The target is a DUF3990 domain-containing protein: MTITLEGFHGTDNALVDSILSNGLRPSLGDKEWLGDGGYFFVQGINLEPEKQAEQWAVISAWDNRAKKNKYLSYAVLRGVIEVKEENFLDLTTADGIEILNYIQEKCISKLAEIGQKLQYIDGYLINFARGEKLFDIEVSKGNFYIKIRKEDRVFKLSRRTPNCTICSVYNPQKNIVNIEITKNGRI

The starting design is a 65-residue minibinder: MSPDDQHPDYETLEDIRLFLLGEDGELSESNLAIYQRVEELYEENGGTDVKKIFSNDDDDFFYQQ

Co-folded model of the target and the binder:
Amino acid sequence: MTITLEGFHGTDNALVDSILSNGLRPSLGDKEWLGDGGYFFVQGINLEPEKQAEQWAVISAWDNRAKKNKYLSYAVLRGVIEVKEENFLDLTTADGIEILNYIQEKCISKLAEIGQKLQYIDGYLINFARGEKLFDIEVSKGNFYIKIRKEDRVFKLSRRTPNCTICSVYNPQKNIVNIEITKNGRI
Amino acid sequence: MSPDDQHPDYETLEDIRLFLLGEDGELSESNLAIYQRVEELYEENGGTDVKKIFSNDDDDFFYQQ
């Protein structure tokens, strides 16, 4: 059956026209929470994912090397994401976690080196499973703690309990069936 | 989206203030409250190295190292 998610993506306002014309480009890297994908805040443990996407757009602008924001105008995009249940990895469920545990066991020969390079391996495991074709994962969803407010970063507030639900879309051209601006703002 | 998000530098109070500034060069009401709390912590710790006040070791709480 088809699962539909409403997601919110916060970004630099300058990128909006390209995203609307050419599609959302994935964020790449084994350090990404859920691997190489287009990221959205979705409803889950937080009831205001659009606000979280806005907070993310604001907090992500900071470039510590330059001691300034990379952009001062941001946008929040609403996406409608469709995926078949068999291609959806829901890490908010016990079944989803069991799949991730299985993937981790398949990585056993590489884990010693990876554990020295990555604080968290969730994204690596998903990238591995997709690259090895162990699972045909098109969208994943998980609960994470993200330092999304300025005070979280200033005071280095960390916790193990999550504050947001996010998803990663690995082929945006296929699985994002609608995307539109819902908000603009300035930092 | 990565777990290792950028923080302000903690070399001086100005580094934290710059992180909190908006486009108009001013602190919003909420960011001003954050900065005022930073100033309070700085004074409470005798005006010491800002970096030490905001140390984040896995096993440490602020003054308990």

All structures and effects on binding here are computed, so they are plausible estimates rather than measurements.

Against the starting design, the Asp4→Glu variant roughly ties on predicted affinity. Asp4, in the binder's N-terminal loop, only grazes target Lys31 and Gln119. The longer Glu rests against both, forming a salt bridge to Lys31 and a hydrogen bond to the Gln119 backbone. However, binder Asp5 loses its salt bridge to target Arg153, which may cancel the gain. The starting sequence remains the working design.

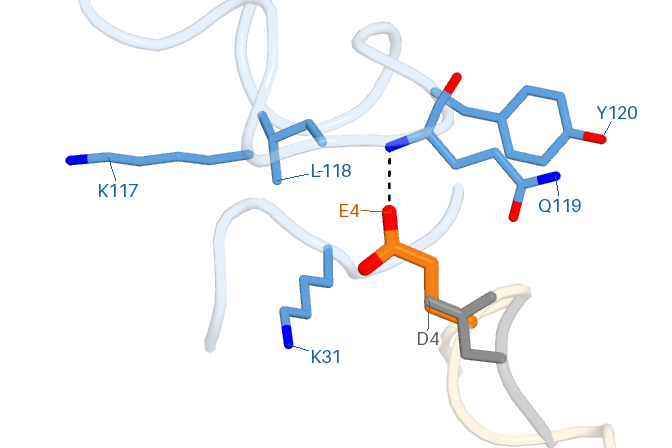
Asp4→Glu near target Lys31 and Gln119, with the old side chain in gray, the new one in orange and target residues in blue. Throughout, dashed lines are the polar contacts of just the one model drawn; the text counts only contacts that most of the models share.

With Pro3→Tyr, the predicted affinity of the binder for the target rises. Pro3, in the same loop, lies against target Trp33 and Tyr120. Tyr keeps those contacts, reaches target Lys31 and Gln119, and hydrogen-bonds to the backbones of Gln119 and Tyr120. Its main chain also pairs with that of Lys31. The gain plausibly comes from a larger ring, a hydroxyl and a backbone NH, which proline lacks. The edit is kept.

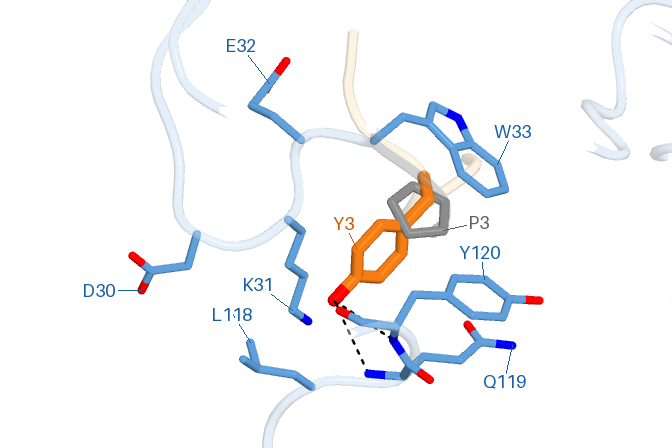
Pro3→Tyr among target Lys31, Trp33, Gln119 and Tyr120.

After Pro8→Val, the binder is expected to bind far more loosely. Binder Pro8 is a loop residue that only brushes target Trp62, Asn64, Arg153 and Val154. The variant cannot be placed reliably on the target, so there are no new contacts to compare. Proline's rigid ring may be holding the loop in shape. Pro8 stays.

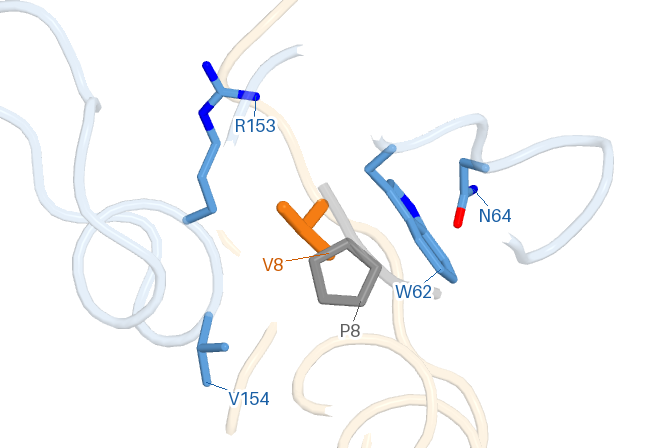
Pro8→Val overlaid on the earlier pose, near target Trp62, Asn64, Arg153 and Val154.

Against the working design, the Phe61→Gln variant loses heavily on predicted affinity. Phe61, in the binder's fourth helix, has no lasting contact with the target, and the variant finds no dependable binding position. Interface contacts do not explain this, though the ring may support the binder's own fold. The edit is dropped.

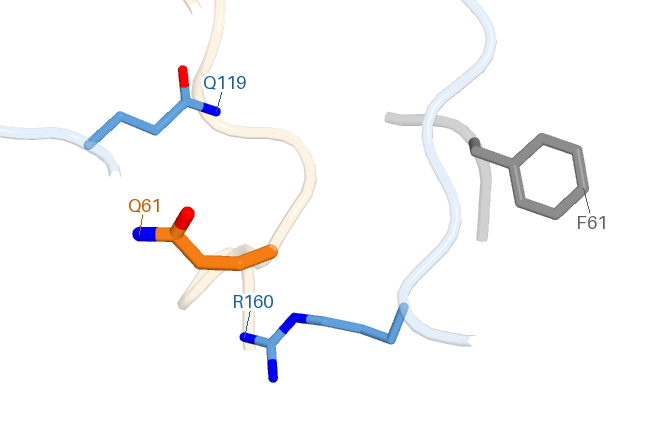
Phe61→Gln overlaid on the earlier pose, with target Gln119 and Arg160.

With His7→Asn, the computed affinity stays about where it was. His7, in the binder's loop, touches target Lys147, Arg153 and Lys156 and hydrogen-bonds to Asn64, Lys147 and Arg153. The smaller Asn keeps only the bond to Lys147. Binder Gln6 picks up target Lys147 and binder Pro8 settles against target Arg153, so the neighbors may compensate. The working design keeps His7.

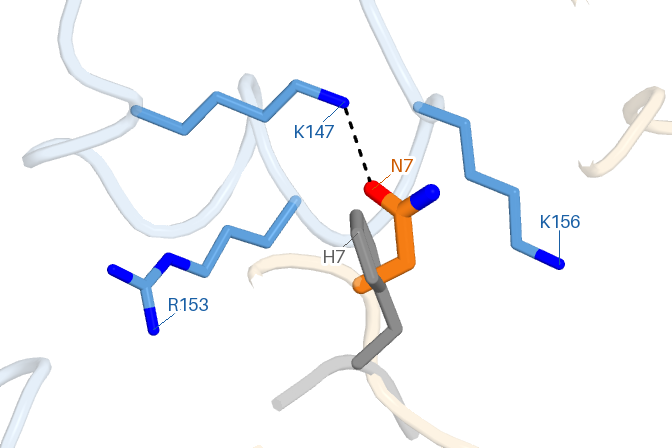
His7→Asn beside target Lys147, Arg153 and Lys156.

After Glu23→Lys, the binder is predicted to bind more loosely. Glu23, in the loop after the binder's first helix, lies against target Leu72 and Arg186, forms a salt bridge with Arg186 and pairs backbones with target Ile187. Lys keeps only a glancing touch on Arg186 and Ile187, probably because the arginine repels its positive charge. The edit is discarded.

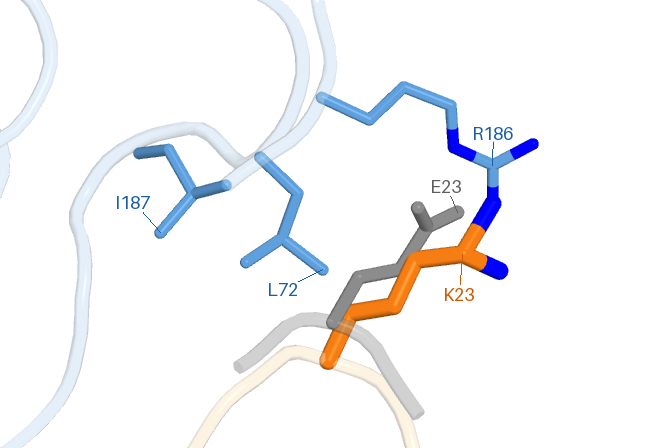
Glu23→Lys near target Leu72, Arg186 and Ile187.

Compared with the working design, the Phe19→Leu variant loses on modelled affinity. From the binder's first helix, Phe19 nestles among target Ile59, Trp62, Lys150, Arg153 and Val154. Leu retains just the Trp62 contact and the backbone hydrogen bond to Lys150. It is still hydrophobic, but seems too small to span the patch that the ring covers. Phe19 stays.

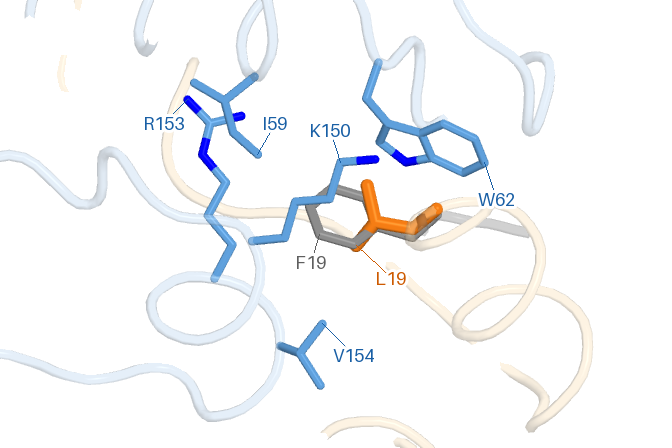
Phe19→Leu among target Ile59, Trp62, Lys150, Arg153 and Val154.

With Asp4→Glu/Ser30→Glu, the predicted affinity rises. Binder Asp4 by now forms a salt bridge with target Lys31, and Glu does the same. Ser30, in the binder's second helix, has no stable target contact, while Glu30 sits near the like charge of target Glu151, normally a drawback. The contacts therefore do not explain the gain. The earlier tie for Asp4→Glu hints at a role for Glu30, but that design lacked Tyr3, so the credit is uncertain. Both edits are carried forward.

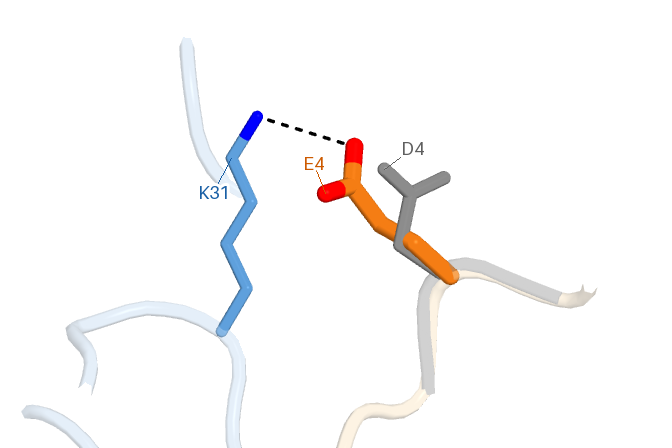
Asp4→Glu beside target Lys31.

After Pro8→Lys/Phe54→Tyr, the binder is expected to bind much more weakly. Binder Pro8 now rests on target Arg153 and Val154, whereas Lys touches target Asn64 instead. In the binder's third helix, Phe54 contacts target Val154 and Phe155, and Tyr shifts to Phe155 and Lys156. Binder Asp9 also loses its salt bridge to target Lys67. Both edits give up nonpolar contact with Val154, which may matter, but their effects cannot be separated. Neither is kept.

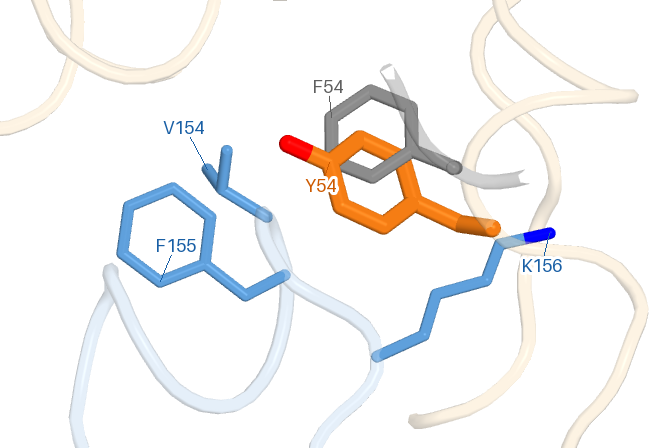
Phe54→Tyr near target Val154, Phe155 and Lys156.

Against the working design, the Tyr3→Pro/Leu18→Ala variant loses by a wide margin on predicted affinity. Pro3 still meets target Trp33 and Tyr120 but gives up the hydrogen bonds to Lys31, Gln119 and Tyr120. In the binder's first helix, Leu18 only skims target Trp62 and Lys67, while Ala sits against Trp62. Undoing the helpful Pro3→Tyr edit probably contributes, though the share due to Ala18 is unknown. Tyr3 and Leu18 stay.

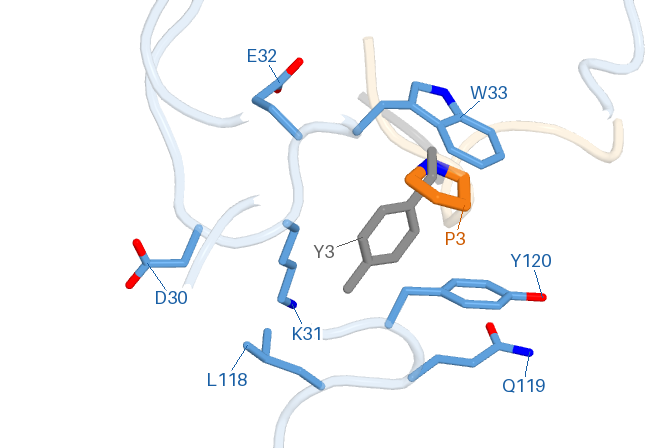
Tyr3→Pro among target Lys31, Trp33, Gln119 and Tyr120.

With Pro8→Ile, the modelled affinity falls. Ile keeps proline's contacts with target Arg153 and Val154 and adds Trp62. Elsewhere in the loop, binder Asp9 loses its salt bridge to target Lys67, and binder Met1 its hydrogen bond to target Ser27. Together with the Val and Lys designs, this suggests that proline's backbone constraint matters more here than extra contact. The edit is dropped.

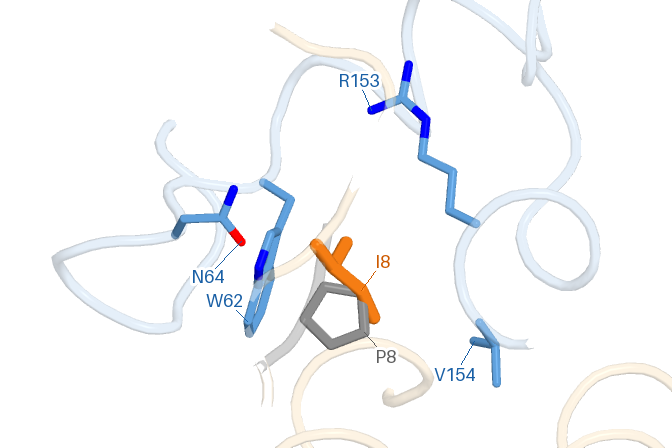
Pro8→Ile near target Trp62, Asn64, Arg153 and Val154.

After Phe61→Gln, now made on the updated working design, the binder is again predicted to bind far more loosely. Binder Phe61 still has no persistent target contact, and the variant again has no trustworthy placement. The repeat fits a structural role that a polar side chain cannot fill. Phe61 stays.

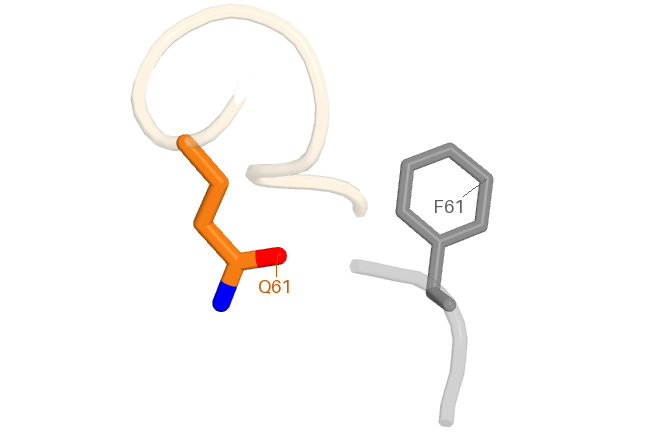
Phe61→Gln overlaid on the earlier pose, with no target residue near enough to show.

Against the working design, the Val38→Ala/Ser55→Asn variant wins on predicted affinity. Val38, in the binder's second helix, touches target Phe155, as does the smaller Ala. Ser55, in the third helix, has no consistent partner, while Asn55 hydrogen-bonds through its backbone to target Lys156. Binder Gln6 gains a bond to target Lys147, and binder Tyr10 loses contact with Lys156. The helices may seat a little differently, but neither edit is tested alone. Both are kept.

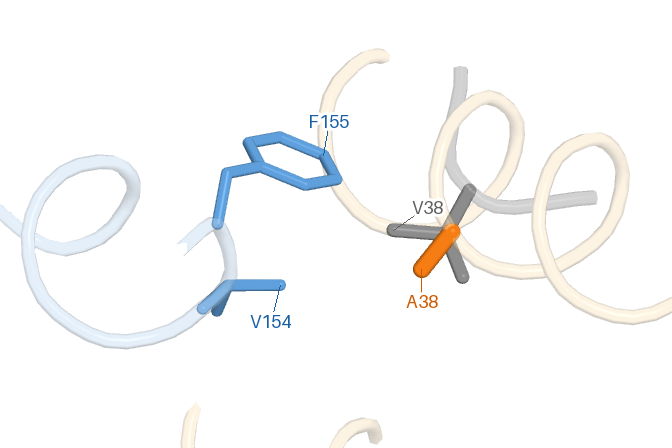
Val38→Ala beside target Val154 and Phe155.

With Glu23→Ala, the computed affinity rises. Ala gives up the salt bridge to target Arg186, yet still touches Leu72 and Arg186, keeps the backbone pairing with Ile187 and now rests against that residue too. The salt bridge thus appears dispensable. A small neutral side chain may let this loop sit closer, whereas the long, positive Lys loosens its contacts. The edit joins the working design.

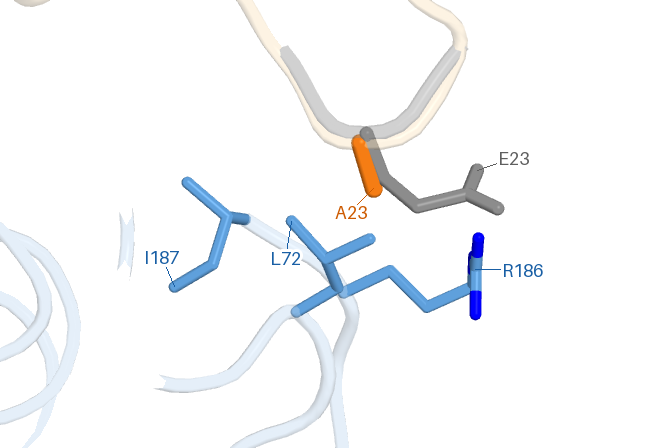
Glu23→Ala near target Leu72, Arg186 and Ile187.

After Leu21→Ile, the binder is expected to bind much as before. Both side chains at this binder loop position only graze target Asn69 and Ile187, so swapping one isomer for the other probably changes little. Binder Met1 regains its bond to target Ser27, while binder Ala23 no longer rests against Ile187. Leu21 stays.

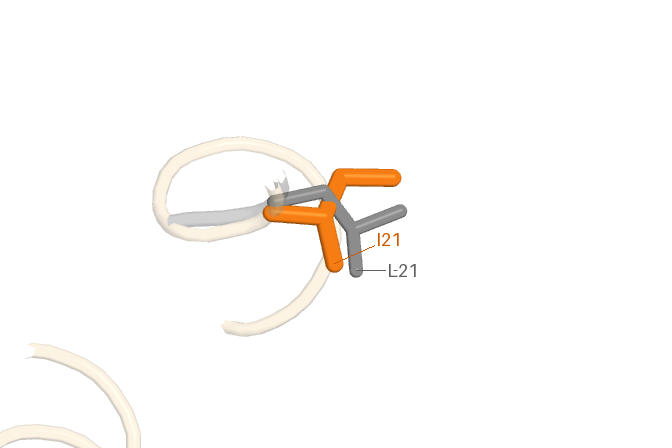
Leu21→Ile, with no target residue near enough to show.

The best design carries Pro3→Tyr/Asp4→Glu/Glu23→Ala/Ser30→Glu/Val38→Ala/Ser55→Asn. It is predicted to bind far better than the start, and its interface is modelled with confidence.

Its sequence is: MSYEDQHPDYETLEDIRLFLLGADGELSEENLAIYQRAEELYEENGGTDVKKIFNNDDDDFFYQQ

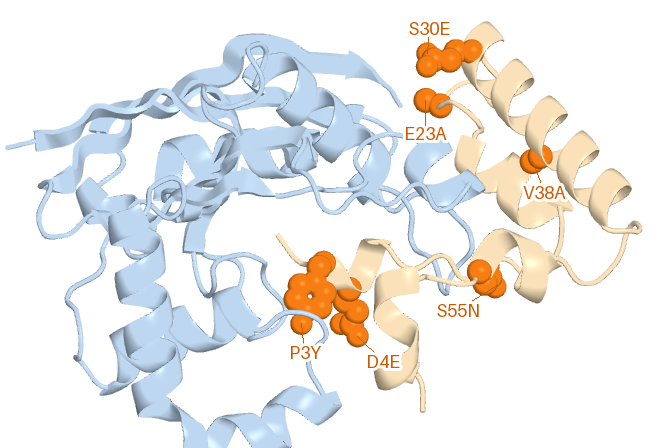
The final complex, with the target in pale blue, the binder in pale orange and side chains that differ from the start as orange spheres.

The predictions favor a binder whose N-terminal loop lies along target Lys31 to Trp33. Binder Met1, never edited, sits among target Trp33, Tyr39, Phe41, Trp56 and Ile166. Binder position 3 does better with Tyr, a ring that also hydrogen-bonds, and position 4 accepts either acidic residue opposite target Lys31.

The other main surface runs from target Trp62 to Val154 and Phe155. Here the predictions favor aromatic Phe at binder position 19, in a largely nonpolar face that includes binder Tyr10, Ile16, Ile34, Leu41 and Phe54. Binder Ala38 and Asn55 are supported only as a pair, as are Glu4 and Glu30. Opposite target Arg186 and Ile187, small, neutral Ala does best of the residues tried at binder position 23.

The binder changes predicted to weaken binding are a positive charge at position 23, a smaller aliphatic side chain at 19, and the loss of Pro8 or Phe61. These last two appear to matter for the binder's shape, so having little contact with the target does not make a residue safe to replace.